Student: The target is the polyhydroxyalkanoic acid system protein from a Chloroflexota bacterium. Its sequence: MLPKGNMQITRQHNRNKQQAKVWVDEKLVEMLAQFGDSVSDASHRWQGDTLEFAFRAGGLVSFRGTLAVSDSELRLELPFPFLAKGFEPRAADEVNKWLDENL
The binder is an antibody Fv, a VH and a VL, each numbered straight along its chain. The starting sequence: VH: EVKLEESGGGLVQPGGSLKLSCAASGFTSGYYVTSWVRQTPDKRLELVAATYGENSPPYYPDSVKGRFTISRDRAKNTLYLQMSSLKSEDTAMYYCTRIDISKYKLSPYWGQGTLVTVSA VL: DIVMTQSQKFMSTSVGDRVTVTCKASQNIIFNLAWYQQKPGQSPKGLIYSTSKRLSGVPDRFIGSGSGTDFTLTISNVQSGDLAEYFCQQFGSDIPTFGAGTKLELK

The two are predicted to dock like this:
Amino acid sequence: MLPKGNMQITRQHNRNKQQAKVWVDEKLVEMLAQFGDSVSDASHRWQGDTLEFAFRAGGLVSFRGTLAVSDSELRLELPFPFLAKGFEPRAADEVNKWLDENL
Amino acid sequence: EVKLEESGGGLVQPGGSLKLSCAASGFTSGYYVTSWVRQTPDKRLELVAATYGENSPPYYPDSVKGRFTISRDRAKNTLYLQMSSLKSEDTAMYYCTRIDISKYKLSPYWGQGTLVTVSA
Amino acid sequence: DIVMTQSQKFMSTSVGDRVTVTCKASQNIIFNLAWYQQKPGQSPKGLIYSTSKRLSGVPDRFIGSGSGTDFTLTISNVQSGDLAEYFCQQFGSDIPTFGAGTKLELK
Repeated sequence: MLPKGNMQITRQHNRNKQQAKVWVDEKLVEMLAQFGDSVSDASHRWQGDTLEFAFRAGGLVSFRGTLAVSDSELRLELPFPFLAKGFEPRAADEVNKWLDENL
Repeated sequence: EVKLEESGGGLVQPGGSLKLSCAASGFTSGYYVTSWVRQTPDKRLELVAATYGENSPPYYPDSVKGRFTISRDRAKNTLYLQMSSLKSEDTAMYYCTRIDISKYKLSPYWGQGTLVTVSA
Repeated sequence: DIVMTQSQKFMSTSVGDRVTVTCKASQNIIFNLAWYQQKPGQSPKGLIYSTSKRLSGVPDRFIGSGSGTDFTLTISNVQSGDLAEYFCQQFGSDIPTFGAGTKLELK
């Protein structure tokens, strides 16, 4: 399998699509409150059932990604820029761990 | 104090091979990206190889993919660039670079460069 | 690949002036841009990362700004030591690329 240039994570959820979108909005508020010192220039918007988001980590590296919501799944896609590529495996592990605890 | 020193450049014929070395000293542990960047005679800069750490594959642009290999010897703190099937367009000054990345801080370092000339 | 365009190859200035070097990305790179300075006979030296973050030892008169696709490096109170070539570099994709450079000359 040739590597893609971005982190992709798909997780099943036990909500309907509308409930899942509400859950995402609530968790975004909690995450921004928890990590606000480490993240800046954060933004998001819904395009239909896909959340488009962006942030800058540590004031150094900017990320732009998407979270697609369906009736059964959340699908995260987050391309890792050049300077952050070495963090991609650890970041994927941490996202999955967080989802295990919060989803 | 931190230092990067390149060596191994020289004159080589087309189709030849050359191995560049970059000795690193004075660096602390932590996350870093290290790479080879070349500057051709027209002053254009191009990254030709990068490595991010043990868990990520190295990167090569299409211009050198399959011909160049980046590697490192952690015990000697040395970065290498193995170049093969060299072409005249590979003539350039080759710089070793390293970017140390910690929370809120980037610390980039460049060596002095080593010249590679590919000429018949 | 993301193409980085520095539309001015040369710029003339005088000591004490304010000069602005531009850099345009072919795709949105948010803030993932760096500036380098290269003096004759030397290796490139980092000036600014993440669009506006000056590196240690870089004077306050070097000001980076922009976002998305349009970026500038402004040098206020130009000094003779600022005569150099300036390159932008994007790191917004997994394939970093450089602009072709802008050479600053003292008039």
All structures and outcomes here are computed, read from a model's scoring of the interface; nothing is measured. First, VH Y104W, in CDR-H3. Is it correct to say that this mutant outperforms the parent sequence in binding the target?

Tutor: Incorrect; its predicted binding is on par, so the parent sequence stays. In the parent, VH Y104 hydrogen-bonds to the backbone of target D37 and rests against target G58. W104 loses that bond but covers target A57 as well as G58. Wider aromatic contact plausibly makes up for the lost polar one.

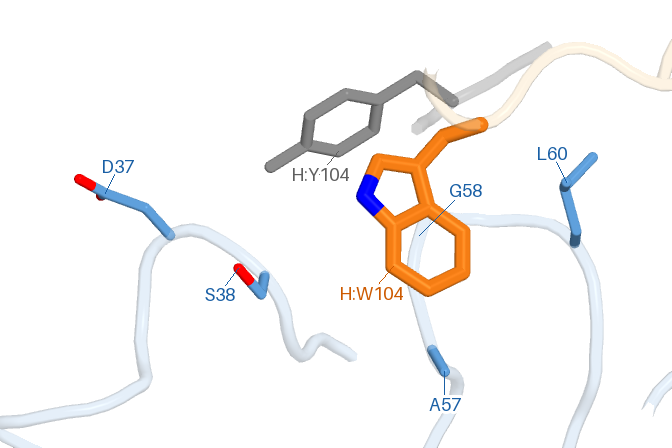
VH Y104W, with the old side chain in gray, the new one in orange and target residues D37, S38, A57, G58 and L60 in blue. Each close-up shows one of several predicted models, with close polar atoms joined by dashes; only those that persist from model to model count as bonds in the text.

Student: Now VH Y31D, in CDR-H1. Is predicted binding better after this swap, or not?

Tutor: Not better; it is predicted to be unchanged, and Y31 stays. Y31 hydrogen-bonds to the backbone of target L83 and G86 and lies against G86 and F87. D31 gives all that up and forms a salt bridge with target R90 instead. An acid facing an arginine is a favorable pairing, which may be why the loss of the tyrosine costs so little.

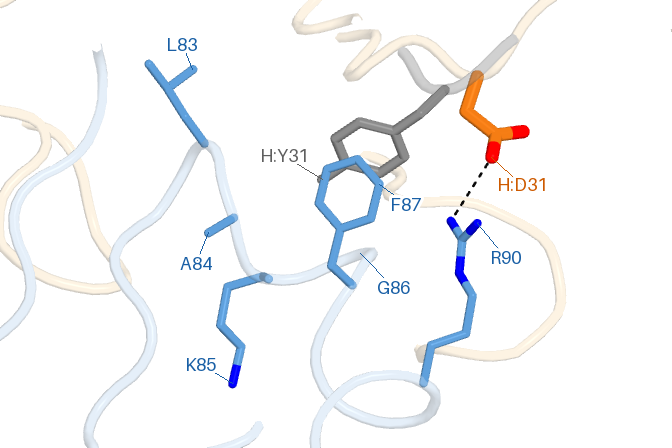
VH Y31D beside target residues L83, A84, K85, G86, F87 and R90.

Student: VL N32L, in CDR-L1. How would you classify its effect on interface affinity: enhancing, neutral or detrimental?

Tutor: Detrimental, by a large margin in the predictions, so N32 is kept. N32 hydrogen-bonds to the backbone of target S62 and touches S62 itself. With leucine, the model no longer places the binder with any confidence. Leucine's side chain cannot hydrogen-bond, so the loss of that link is a likely reason.

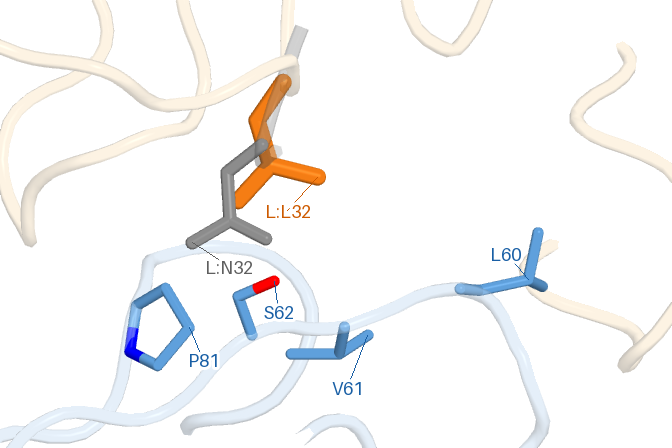
VL N32L beside target residues L60, V61, S62 and P81.

Student: I need a binder at least as good as the parent sequence. Does the VL F91Y mutant, changed in CDR-L3, clear that bar?

Tutor: Yes, and it is predicted to surpass it, so Y91 joins the parent sequence. F91 sits against target F82 and L83. Y91 keeps L83, reaches V61 and adds a hydrogen bond to the backbone of target L60. Nearby, VL D94 gains a salt bridge with target K85, while VL S50 drops its own bond to the L60 backbone. The inference is that the added hydroxyl lets an aromatic ring satisfy a polar backbone group too.

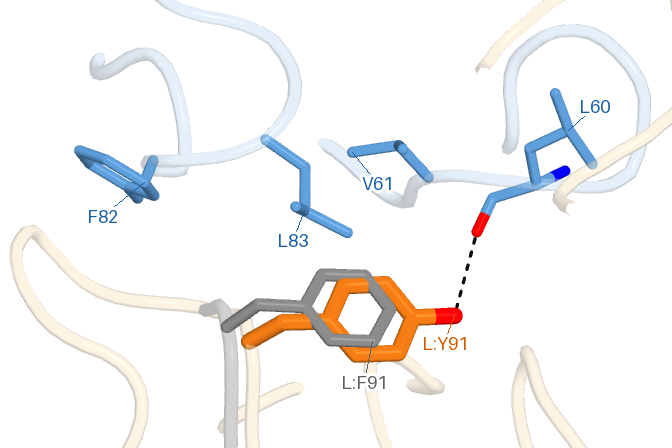
VL F91Y beside target residues L60, V61, F82 and L83.

Student: Next, three swaps together: VH I99T + VH I101L, both in CDR-H3, and VL D94E in CDR-L3. If I introduce them, does predicted binding go down?

Tutor: No, it is expected to hold steady, and the parent sequence stays as it is. T99 still meets target L83, L101 meets L60 as well as L83, and E94 keeps the salt bridge with target K85. Glutamate carries the same charge as aspartate, so that pairing survives. Since the swaps come together, small opposing effects could be hidden.

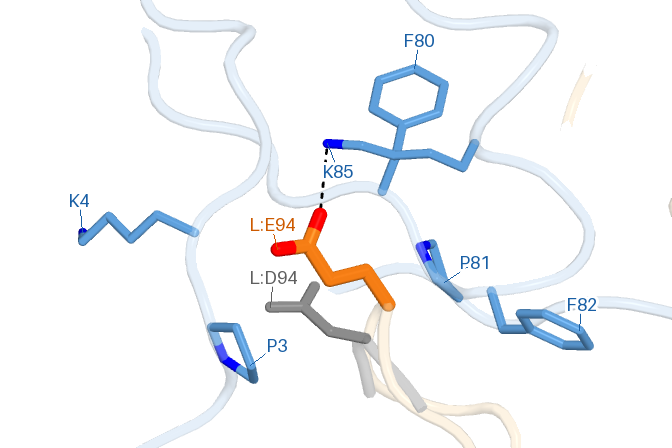
VL D94E, from the mutant that also carries VH I99T and VH I101L, beside target residues P3, K4, F80, P81, F82 and K85.

Student: Can VH K105Y, also in CDR-H3, be regarded as beneficial for engagement of the target?

Tutor: No, it is predicted to be inconsequential, and K105 remains. Both the lysine and the tyrosine only graze target L60. Elsewhere, VH Y104 loses its contacts with target D37 and G58, while the backbone of VL S50 gains a hydrogen bond to R56. A side chain this marginal probably has little influence of its own.

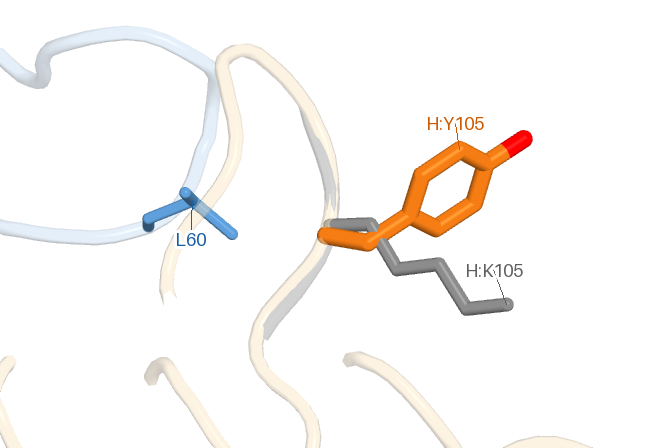
VH K105Y beside target residue L60.

Student: Three more at once: VH I101L + VH P108D in CDR-H3, and VL K53N in CDR-L2. Does this mutant outperform the parent sequence in predicted binding?

Tutor: No, the two are modelled as equals, so none of the swaps is adopted. L101 stays against target L83, and position 108 has no lasting contact with the target either way. N53 gains a hydrogen bond to the backbone of target G59, but VH Y104 loses its bond to the D37 backbone and VL D94 its salt bridge with K85. These gains and losses may roughly cancel.

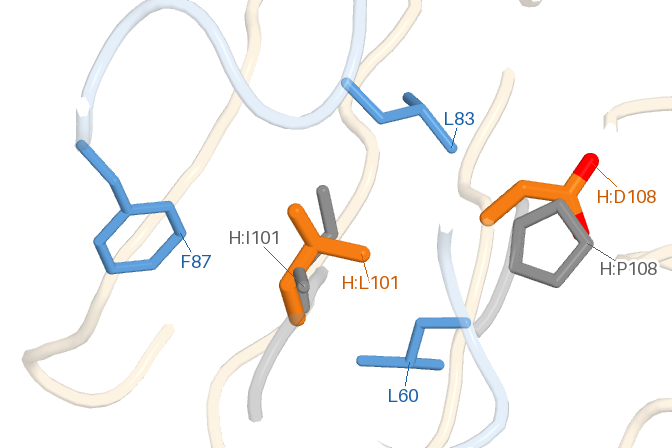
VH I101L and VH P108D, from the mutant that also carries VL K53N, beside target residues L60, L83 and F87.

Student: VH Y31F in CDR-H1, with VL N28R + VL F31Q in CDR-L1. Is predicted binding better with these, or not?

Tutor: Not better; it is predicted to be far worse, and the parent sequence is unchanged. VH F31 still meets target F87 but loses the hydrogen bonds to the L83 and G86 backbone. VL R28 loses N28's contacts with target R64, and VL Q31 only skims R56 and S62 where F31 sat against D41 and R56. One plausible factor is R28, which brings positive charge toward a target arginine, but the swaps cannot be separated here.

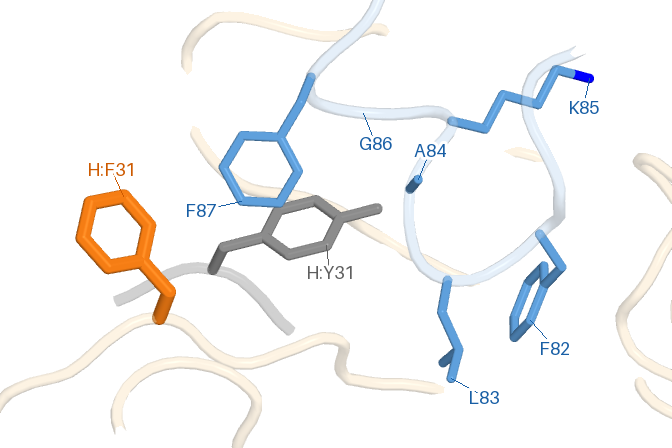
VH Y31F, from the mutant that also carries VL N28R and VL F31Q, beside target residues F82, L83, A84, K85, G86 and F87.

Student: Then VL F31N alone. Enhancing, neutral or detrimental for interface affinity?

Tutor: Detrimental, according to the prediction, so F31 stays. N31 picks up a hydrogen bond to target S62 but abandons D41 and R56, which the phenylalanine covers. VL S50 and VL Y91 also lose some of their contacts. A small polar side chain probably cannot replace the broad surface of an aromatic ring here.

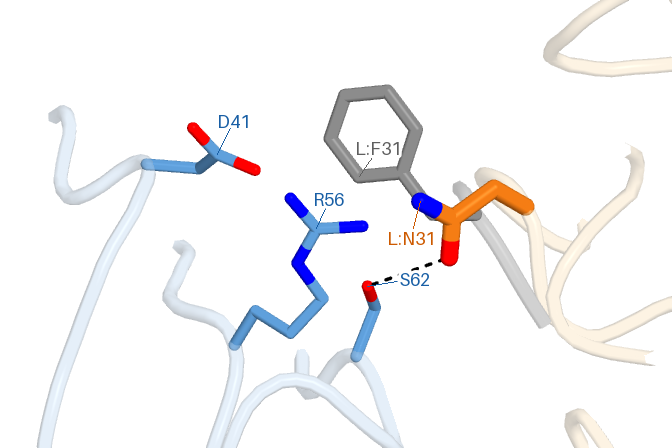
VL F31N beside target residues D41, R56 and S62.

Student: VL G92S, in CDR-L3. Does this mutant at least match the parent sequence?

Tutor: Yes, it is predicted to match it, without surpassing it, so G92 is retained. Glycine has only a slight contact with target P81, and serine has slight ones with P81 and F82. Serine is small, so it probably fits without disturbing much.

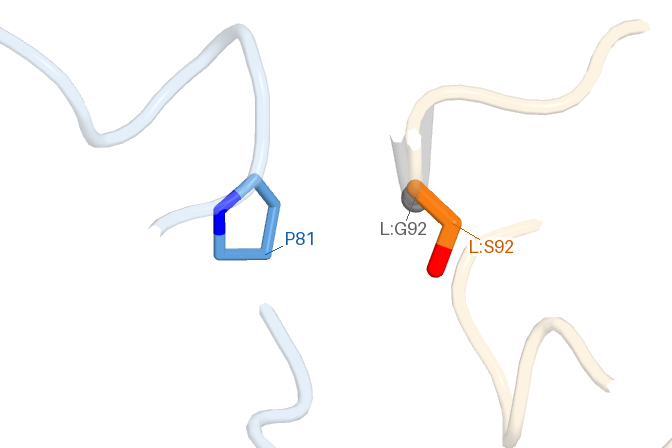
VL G92S beside target residue P81.

Student: If I introduce VH I99L in CDR-H3, does predicted binding drop?

Tutor: No, it is expected to hold steady, and I99 is kept. Both side chains rest against target L83. They are nonpolar and equal in size, which fits the lack of change. VL D94 also comes to touch target K4, with no visible benefit.

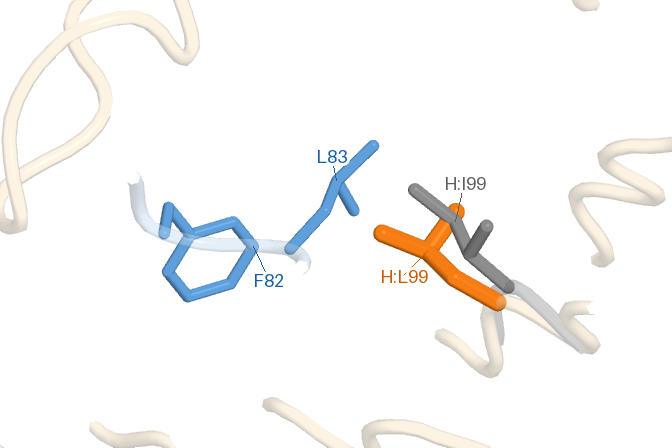
VH I99L beside target residues F82 and L83.

Student: Back to CDR-L1 with VL F31Y. Is this swap beneficial for engagement of the target?

Tutor: No, it is predicted to make no real difference, so the parent sequence keeps F31. Tyrosine covers the same target residues, D41 and R56, as phenylalanine does. Set beside F31N, this suggests that the ring matters more than the added hydroxyl.

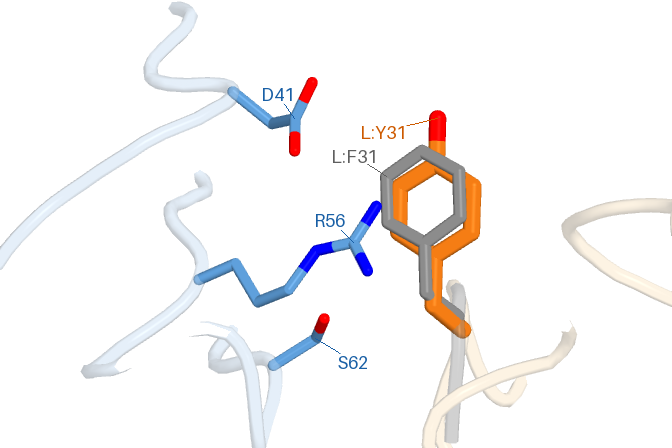
VL F31Y beside target residues D41, R56 and S62.

Student: Another set of three: VH Y104F in CDR-H3, VL I30L in CDR-L1 and VL P96A in CDR-L3. Is it correct that this mutant outperforms the parent sequence?

Tutor: Correct, in the predictions it does, and all three swaps are carried forward. VH F104 gives up the hydrogen bond to the D37 backbone but sits against target D37, S38 and G58. VL L30 keeps I30's contacts with S62, F63 and R64, and VL A96 still touches F82. VL D94 loses its salt bridge with K85. The contacts don't show which swap brings the gain, and no mutant tests them singly.

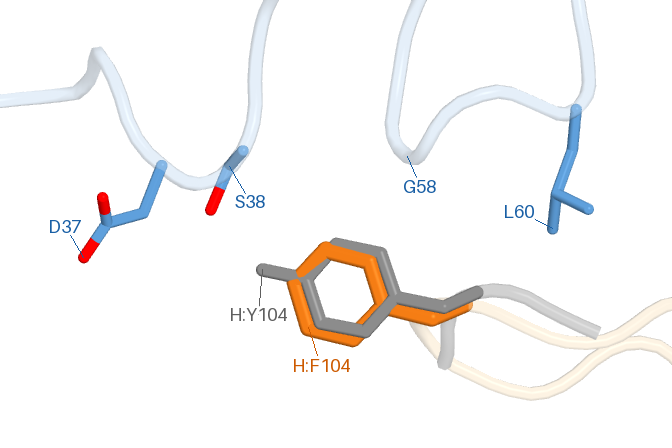
VH Y104F, from the mutant that also carries VL I30L and VL P96A, beside target residues D37, S38, G58 and L60.

Student: With those in place, VL D94S in CDR-L3. Is predicted binding better or not?

Tutor: Not better; it is computed to be unchanged, and D94 stays. Both side chains touch target K85. In the current parent sequence D94 no longer forms a salt bridge with that lysine, so removing its charge plausibly costs little.

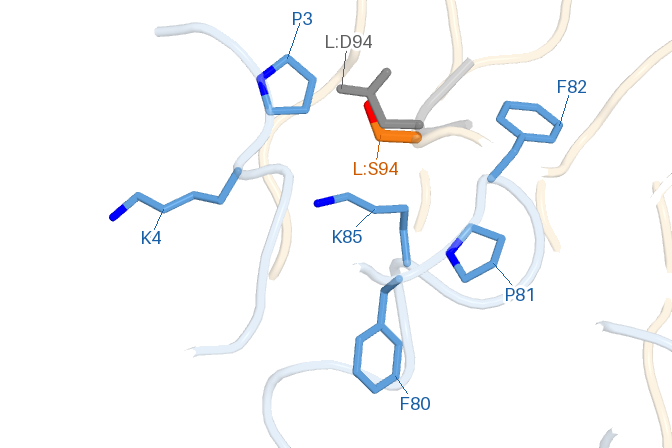
VL D94S beside target residues P3, K4, F80, P81, F82 and K85.

Student: VL L30I + VL N32F in CDR-L1, with VL G92R in CDR-L3. How do you classify the predicted effect on affinity?

Tutor: Detrimental, and severely so in the predictions; the parent sequence stands. The model finds no reliable placement for this mutant, so it has no new contacts to compare. N32F removes the side chain that bonds to the S62 backbone, as N32L does, which makes it a reasonable suspect. Isoleucine at 30 is what the earlier parent carried. Still, the mutant doesn't isolate a cause.

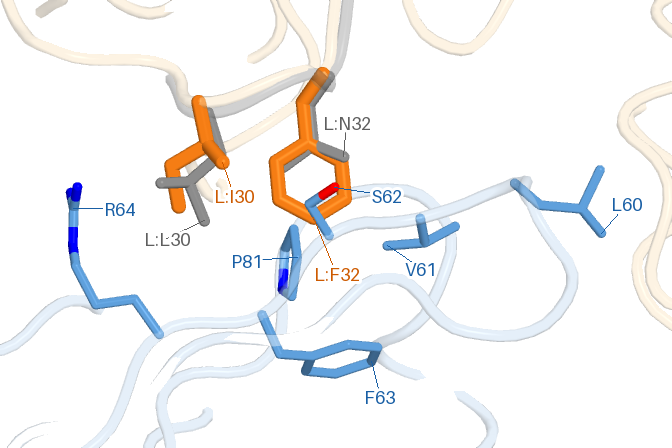
VL N32F and VL L30I, from the mutant that also carries VL G92R, laid onto the earlier design's pose beside target residues L60, V61, S62, F63, R64 and P81.

Student: VH Y31L in CDR-H1 + VH S102L in CDR-H3 + VL G92L in CDR-L3. Does this mutant clear the bar set by the parent sequence?

Tutor: No, it is predicted to fall far short, so all three are dropped. VH L31 still meets target F87 but loses Y31's bonds to the L83 and G86 backbone. VH L102 gains contact with F87, while VL L92 makes only glancing contacts. VH L106 leaves L83, and VL N28 no longer rests against R64. Trading polar contacts for greasy bulk may be part of the trouble, though the blame can't be divided.

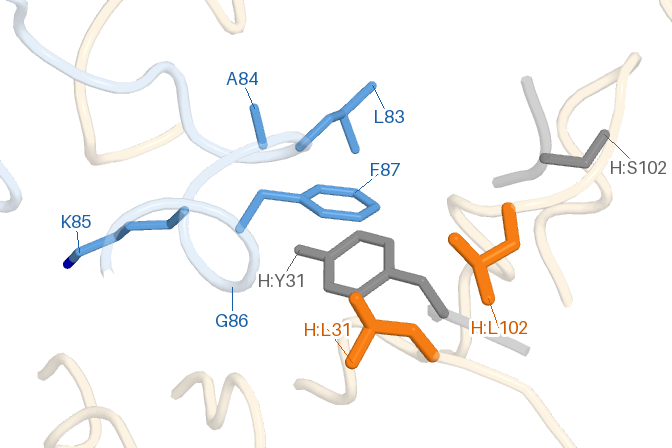
VH Y31L and VH S102L, from the mutant that also carries VL G92L, beside target residues L83, A84, K85, G86 and F87.

Student: And VH I101L by itself, in CDR-H3. Does predicted binding go down?

Tutor: No, it is predicted to hold steady, and I101 remains. Leucine moves from target L83 to L60, and VH L106 loses its contact with L83. Both side chains are similarly nonpolar, so either probably suits this greasy patch.

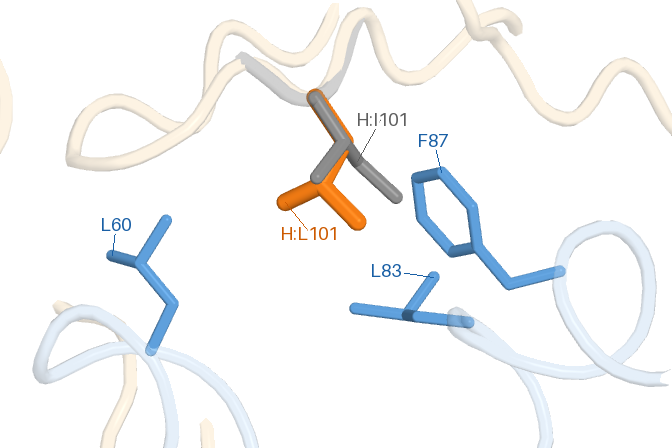
VH I101L beside target residues L60, L83 and F87.

Student: Which sequence comes out best overall?

Tutor: The one carrying VL F91Y plus VH Y104F, VL I30L and VL P96A. It is predicted to bind far better than the start. The full sequence: VH: EVKLEESGGGLVQPGGSLKLSCAASGFTSGYYVTSWVRQTPDKRLELVAATYGENSPPYYPDSVKGRFTISRDRAKNTLYLQMSSLKSEDTAMYYCTRIDISKFKLSPYWGQGTLVTVSA VL: DIVMTQSQKFMSTSVGDRVTVTCKASQNILFNLAWYQQKPGQSPKGLIYSTSKRLSGVPDRFIGSGSGTDFTLTISNVQSGDLAEYFCQQYGSDIATFGAGTKLELK

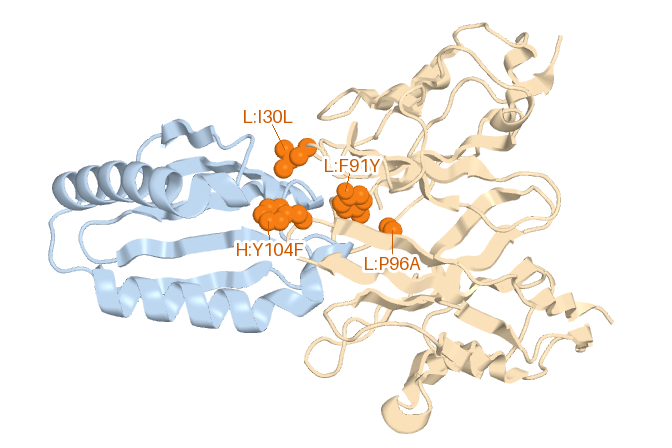
The whole final complex, with the target in pale blue, the binder in pale orange and the side chains that differ from the start as orange spheres.

Student: So what does this target want from a binder?

Tutor: The predictions favor a nonpolar surface against target F82 and L83, built from VH V33, L47, A50, I99, I101 and L106 with VL A96. Positions 99 and 101 of VH are forgiving: isoleucine and leucine score alike at both.

Around that surface, polar side chains meet the target's backbone. VL N32 is the one to protect, since N32L alone is predicted to ruin binding and N32F appears in another failure. VL Y91 is favored over phenylalanine, as it pairs a ring with a hydrogen bond. VL S50 bonds to R56 and the G59 backbone, but no swap tests it.

VL 31 wants an aromatic ring: phenylalanine and tyrosine are predicted to be equal, while asparagine is worse. VH 104 also accepts aromatics, and its phenylalanine arrives in a winning set, so its own share is unknown. At VH 31, tyrosine or aspartate serves; phenylalanine and leucine appear only in failed combinations, which leaves them doubtful.

VL 94 is flexible, and its salt bridge with K85 seems optional. At VL 92, glycine or serine is the safer choice, because arginine and leucine occur only in failed sets. It also seems wise to avoid placing positive charge near target R64, though that too rests on a combined mutant.